Q: The site is a patch of helix and loop where hydrocarbon side chains lie among charged ones. How can a binder cover the greasy parts while giving the charges suitable partners? The target is a lysozyme inhibitor LprI N-terminal domain-containing protein from Halioglobus sp., and the binder is a nanobody, numbered sequentially along its chain.

Target: MGLALALAAASPASAQEASLQQCQSLKERIERYTALRRKGGSASRMEGWKKQLRKAEARFRELDCRAYGRELR

Starting nanobody: QVQLVESGGGSAQPGGSLRLSCAVSGSISSIETLGWFRQAPGKQRELVARIRTADGSTNYADSVKGRFTISRDNGWNTVYLQSNSLKPEDSAVYYCNVLLPSTDILDFDAYWGQGTQVTVSS

Backbone model:
């Protein structure tokens, strides 16, 4: 059981440690807002979804998420 | 198709240095980025450094800034990672990575080497 505790304190939650999980979350968000825009809605909702999609895509590029390739589900 | 071969891994003492190299070959017309990722036991693979071919811009993980330097040869056939002031936390398998250009943001045309182990004694 001791090895499981080694991660608790100084385990570095560096900005890059969660990059794969962060990239996976962004991919799912991109997919979700894309699907919402395809289904359609009011003009206000469509504009909101477009803004969220652009934000997620910009972050996805900033983090170089595409370089993970098939590691992203 | 693309082939990536890493070298330069091994053991180091804290404060030491290692230089990793990645030879890139194969039938490719262009590259968007070349880079290095690493994965320690029990952790997710993380970006260490990458360089864009279009403008030479670089990106580094915060944990390595000021200690690691990514570089390449003139032909983009080899990418390097100069790893200075090594710490035990840098111990990981280091993977070379090549990303090919794409206009579709969810198109993941990326390639990995088999990895090279870097071990910094604690």
């Amino acid at each position: 059981m001791g090895l499981a505790l080694a991660l608790a304190a100084a385990s570095p939650a560096s900005a890059q440690e969660a990059s794969l999980q962060q990239c996976q979350s962004l991919k799912e968000r991109i997919e979700r807002y894309t699907a919402l825009r395809r289904k359609g809605g009011s003009a206000s909702r469509m504009e909101g979804w477009k803004k969220q999609l652009r934000k997620a895509e910009a972050r996805f590029r900033e983090l170089d998420c595409r370089a993970y390739g098939r590691e992203l589900r | 198709q693309v082939q990536l071969v890493e070298s330069g891994g091994g053991s180091a003492q804290p404060g030491g240095s290692l230089r990793l190299s990645c030879a890139v070959s194969g039938s490719i017309s262009s590259i968007e980025t070349l880079g290095w990722f690493r994965q320690a036991p029990g952790k997710q693979r993380e970006l260490v450094a990458r360089i864009r071919t279009a403008d030479g811009s670089t990106n580094y993980a915060d944990s390595v800034k000021g200690r690691f330097t990514i570089s390449r040869d003139n032909g983009w056939n080899t990418v390097y990672l100069q790893s200075n002031s090594l710490k035990p936390e840098d111990s990981a398998v280091y993977y070379c990575n090549v990303l090919l250009p794409s206009t579709d943001i969810l198109d993941f045309d990326a390639y990995w080497g088999q990895g090279t182990q870097v071990t910094v004694s604690s």

A: The structures and binding effects described here may be plausible, but all are computed and none is measured. Initially, the binder's E32 forms a salt bridge with target R66, while its R50, R52 and N59 converge on target D64. In the binder's CDR3 loop, I105, L106 and F108 gather around target F60.

Q: What does R52P + I105V do to the nanobody?

A: It is predicted to be deleterious. In the parent sequence, R52 in CDR2 pairs with target D64, and I105 lies against target E57, F60 and R61. The mutant has no reliable placement. Proline lacks the charge and valine is shorter, so either could contribute.

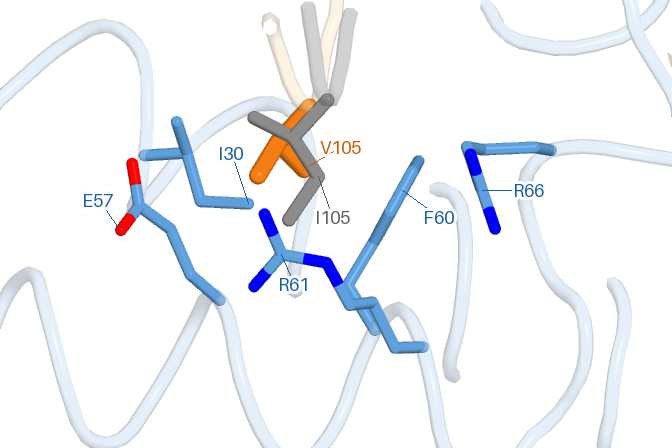
I105V near target E57, F60 and R61, with the old side chain gray, the new one orange and target residues blue. The close-ups each come from a single predicted structure, whose polar contacts are dashed; the discussion ignores those that don't recur across predictions.

Q: And R52K + S102L?

A: Computed binding goes down sharply, and the binding geometry becomes uncertain. Lysine keeps the charge but may not reproduce arginine's two-pronged grip on target D64. S102 in CDR3 only grazes target R66, though a bulky leucine there could also interfere.

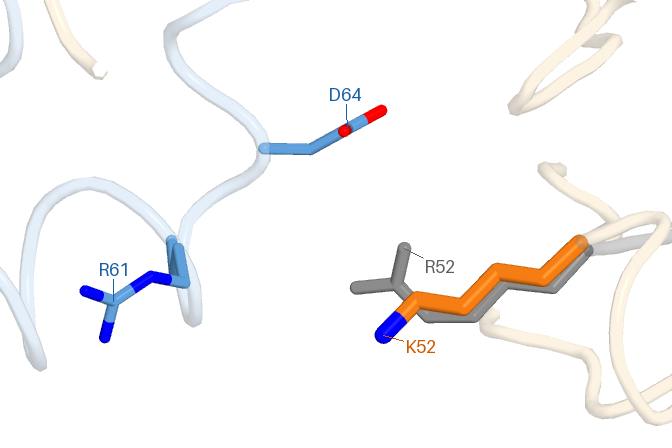
R52K with target R61 and D64.

Q: How does L99Y + D107I fare?

A: It is predicted to destabilize the complex greatly. Both positions are in CDR3, where L99 rests against target R66 and D107 brushes it. With no dependable model of the mutant, crowding by tyrosine and loss of an acid near the arginine are only possibilities.

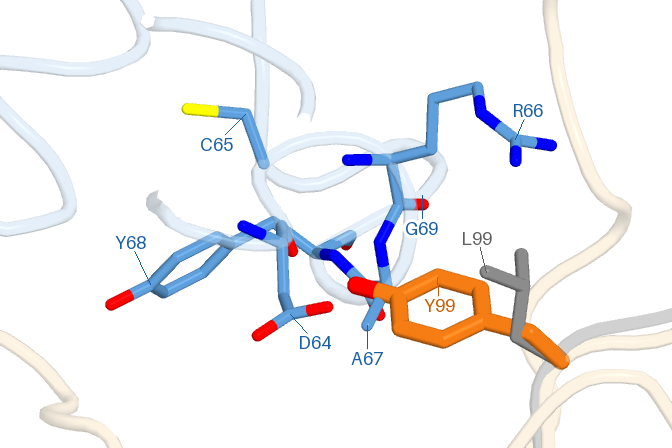
L99Y laid onto the parent's pose, with target R66, A67 and Y68.

Q: What about I105L + F108Y?

A: The predicted effect is negative, with no clear docking arrangement. In the parent, F108 nestles among target K27, F60, R66, G69 and L72. An added hydroxyl may fit poorly there, but the branching of binder residue 105 changes too.

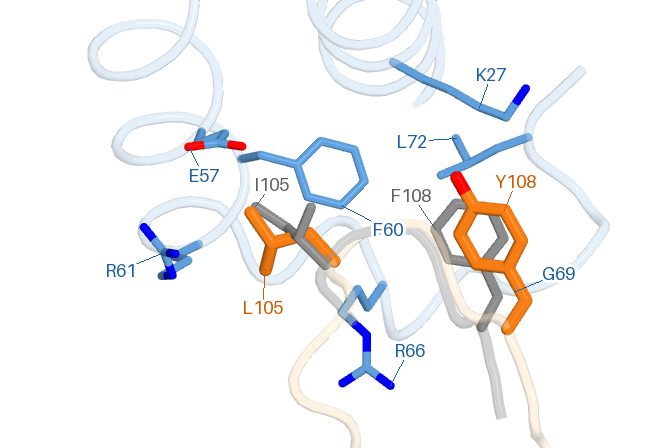
F108Y and I105L with target K27, F60, R66 and L72.

Q: And I105L + A110P?

A: This pair is predicted to be neutral. Leucine keeps isoleucine's contacts with target E57, F60 and R61 and adds R66. Proline, late in CDR3, retains target A67 and adds G69, while binder R52 gains a hydrogen bond to the target's E62 backbone. The extra contacts bring no clear gain, so the parent sequence stays. Leucine's fit here suggests that F108Y was the previous mutant's liability.

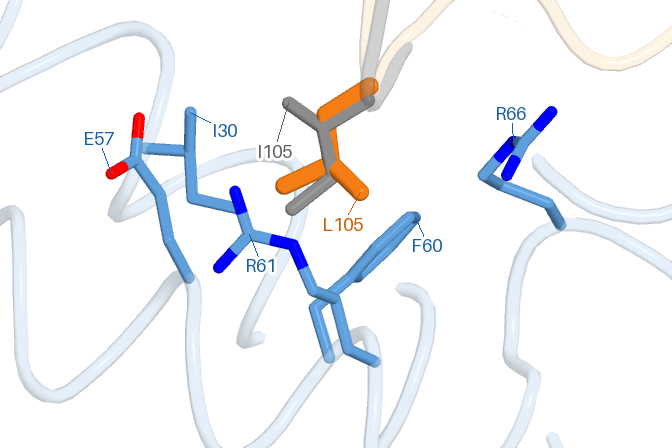
I105L with target E57, F60, R61 and R66.

Q: What happens with L99D + A110F?

A: It is predicted to be damaging, and the nanobody cannot be placed with confidence. Aspartate might complement target R66, but it gives up leucine's nonpolar surface. Phenylalanine may also be too large where alanine meets target A67.

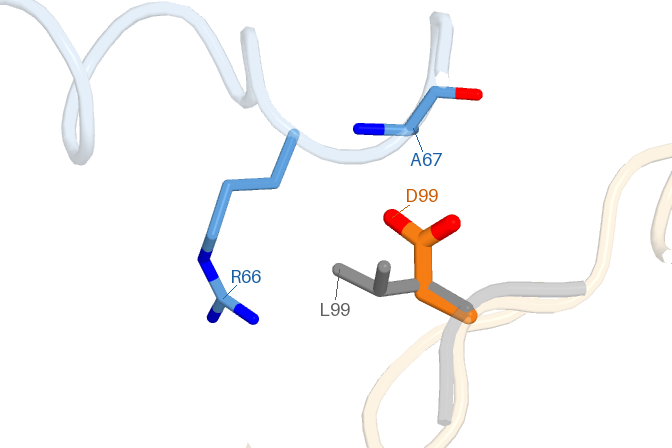
L99D laid onto the parent's pose, with target R66 and A67.

Q: How about L106I + D107Q?

A: Computed binding goes down. The parent's L106 fits among target K27, I30, E31 and F60. Isoleucine branches closer to the backbone, which may alter that fit, and glutamine removes a charge near target R66. The mutant's position is too uncertain to tell which matters.

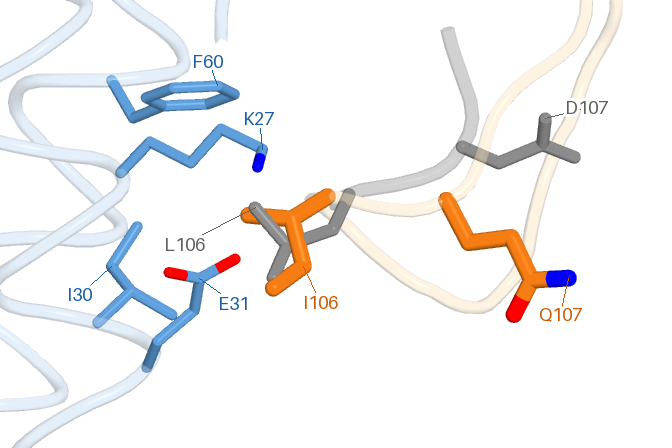
L106I and D107Q with target K27, I30, E31 and F60.

Q: What comes of A54S + T103P?

A: It is predicted to be strongly beneficial and becomes the parent sequence. Neither residue 54 in CDR2 nor 103 in CDR3 touches the target steadily, before or after. Elsewhere, binder E32 and I105 gain packing against target R66, and target A67 now meets binder R50 while losing F37. Proline may hold CDR3 in a useful shape, but its effect cannot be separated from the serine's.

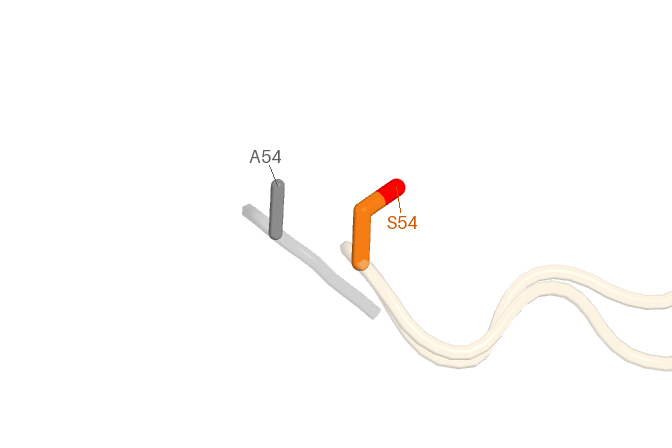
A54S, with no target residue close enough to be drawn.

Q: On that background, what does L99I + D109E do?

A: The predicted effect is strongly negative. Isoleucine still meets target R66, whereas glutamate loses the faint contact that D109 in CDR3 makes with target R70. The nanobody shifts: its F37 regains target A67, but E32 loses packing against R66, and framework L47 leaves A67 and Y68. These conservative mutations may act by changing how the whole binder sits.

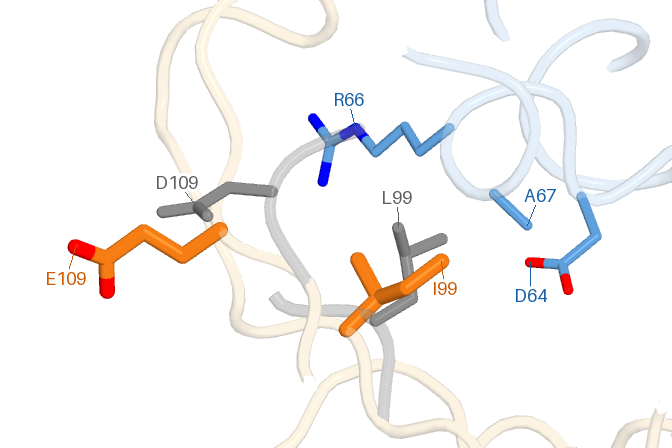
L99I and D109E, with the old binder laid onto the new pose beside target D64, R66 and A67.

Q: And E32S + D104F?

A: This mutant is predicted to be highly damaging and has no trustworthy bound arrangement. E32 in CDR1 both lies against target R66 and pairs with its charge, which short, neutral serine is unlikely to replace. D104F removes another acid at the fringe of that arginine.

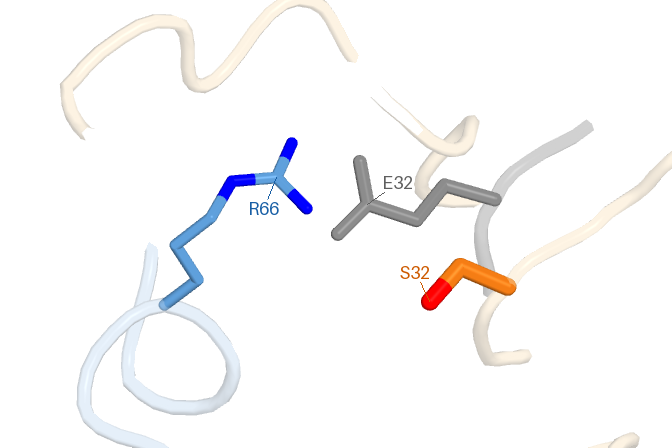
E32S with target R66.

Q: What is the result of L106I + D107K?

A: It is predicted to destabilize the complex. Isoleucine keeps leucine's target neighbours, and lysine preserves the backbone hydrogen bond that the parent's D107 now makes with target R66. However, binder F108 loses target F60, and L47 loses Y68. Altered branching may loosen the fit, or lysine may repel the arginine.

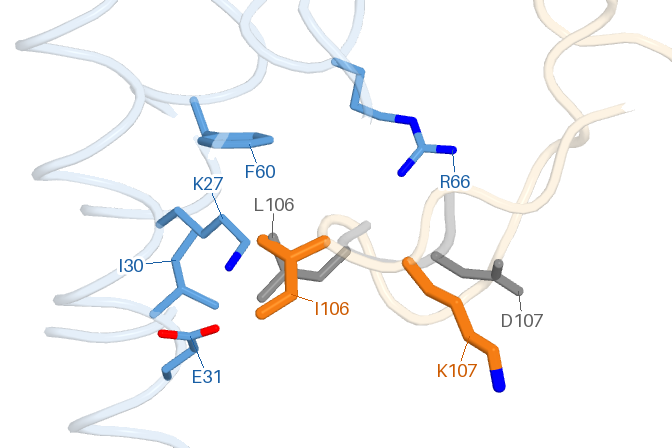
L106I and D107K with target K27, I30, E31, F60 and R66.

Q: And N59S + L106I?

A: Computed binding falls steeply, leaving no convincing placement. N59 in CDR2 hydrogen-bonds to target D64, which serine may be too short to reach. Every mutant containing L106I scores below its parent in the predictions, hinting that leucine's shape matters, though the mutation never appears alone.

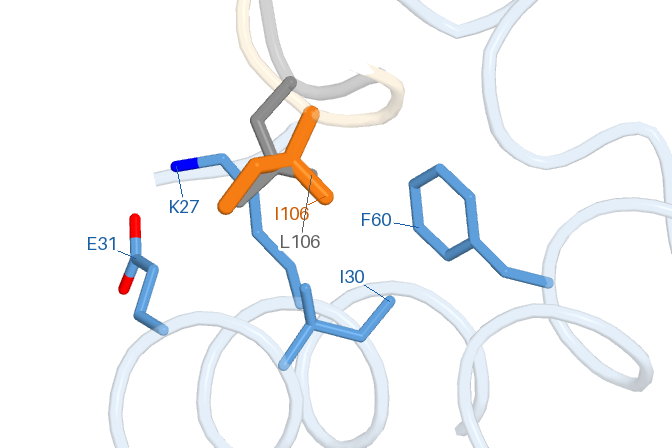
L106I with target K27, I30, E31 and F60.

Q: What does P101M + D107Q do?

A: It is predicted to be severely deleterious. Methionine loses the light touch of CDR3's P101 on target R66, while glutamine keeps the backbone hydrogen bond. Binder F37 regains target A67, but E32 loses packing against R66, and L47 loses A67 and Y68. Since that backbone bond survives, the missing acid or a changed loop shape may be responsible.

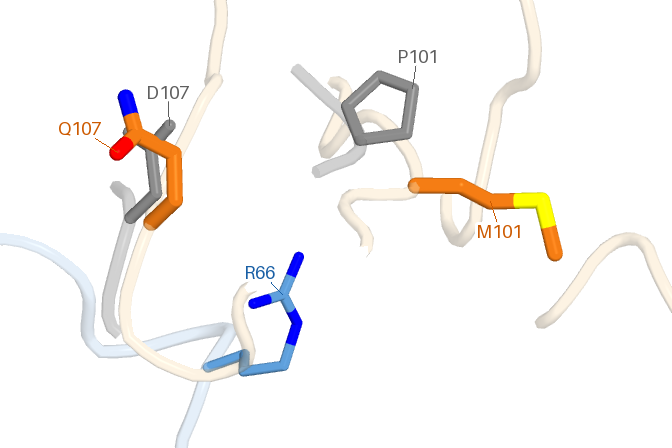
D107Q and P101M with target R66.

Q: How does L99D + I105K turn out?

A: A large destabilization of the complex is predicted, with no well-defined pose. The parent's L99 and I105 both lay hydrocarbon against target R66, and I105 also covers E57, F60 and R61. Charges at these positions are probably costly to bury, and lysine would lie near the target's arginines.

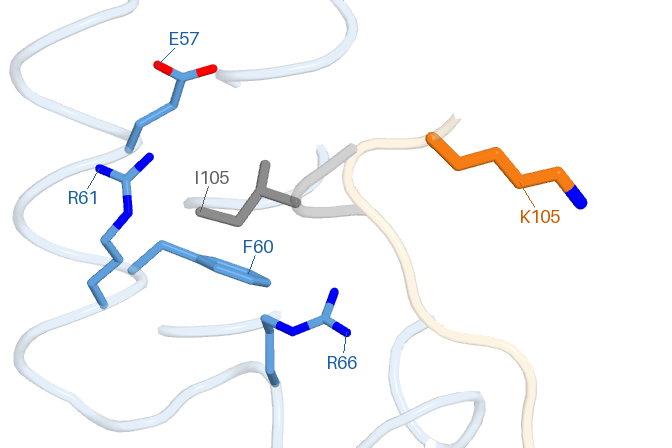
I105K laid onto the parent's pose, with target E57, F60, R61 and R66.

Q: What about T33S + P101D?

A: It is predicted to be advantageous and becomes the parent sequence. Residue 33 in CDR1 has no steady target contact in either form, and aspartate gives up proline's slight contact with target R66. Contacts therefore do not explain the gain. Extra negative charge near the arginine might help, and proline at 101 appears dispensable.

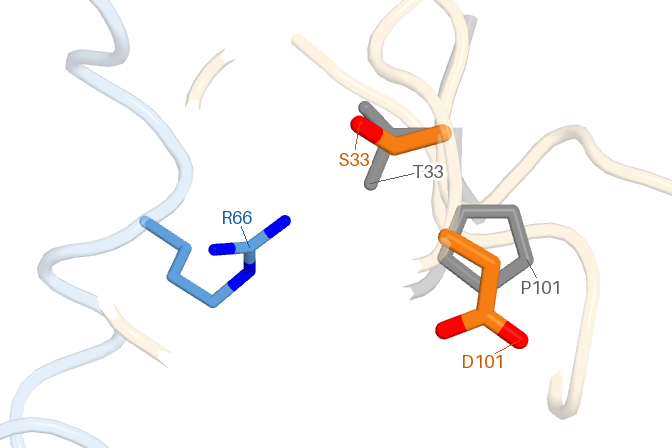
P101D and T33S with target R66.

Q: And R52A + L106R?

A: The predicted effect is heavily negative, and no credible placement emerges. Alanine cannot form the salt bridge to target D64. Arginine at 106 might reach target E31, but it brings charge to a leucine site beside K27, I30 and F60. Either mutation could be costly.

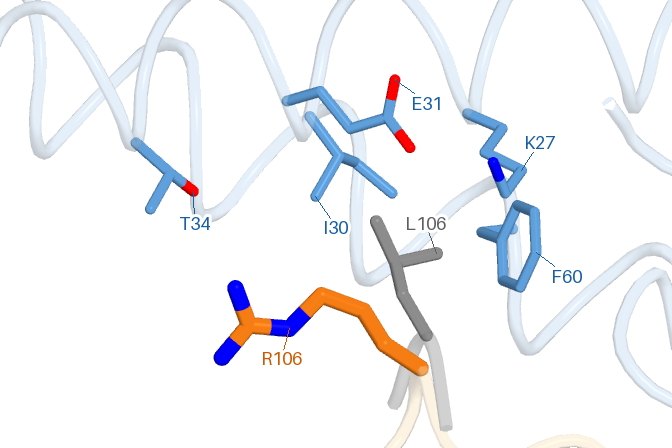
L106R with target K27, I30, E31 and F60.

Q: Which design is best overall?

A: The one carrying T33S + A54S + P101D + T103P. Its computed binding is far better than the start's, although its modelled interface is only moderately confident.

Final nanobody: QVQLVESGGGSAQPGGSLRLSCAVSGSISSIESLGWFRQAPGKQRELVARIRTSDGSTNYADSVKGRFTISRDNGWNTVYLQSNSLKPEDSAVYYCNVLLDSPDILDFDAYWGQGTQVTVSS

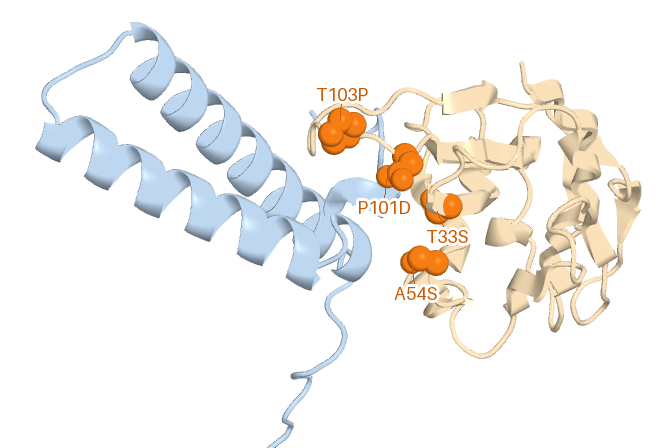
The final complex, with the target pale blue, the binder pale orange and side chains that differ from the start as orange spheres.

Q: What does this target want from a binder?

A: The predictions favor hydrophobic side chains around target F60: isoleucine or leucine at binder position 105, leucine at 106 and phenylalanine at 108. Target R66 suits an acidic E32, a nonpolar L99 and backbone hydrogen bonds from L100, I105 and D107. Target D64 suits the positive charges of R50 and R52 and the amide of N59. In the framework, F37 and L47 cover target Y68, while R45 pairs with target E71.

Because the mutations come in pairs, individual preferences remain inferences. The predicted gains arise at positions with little or no direct contact, which may shape the loops. The predictions disfavor replacing E32, R52, N59 or D107, putting charge into the hydrophobic contacts, and even subtle changes of shape at 99, 106 or 108.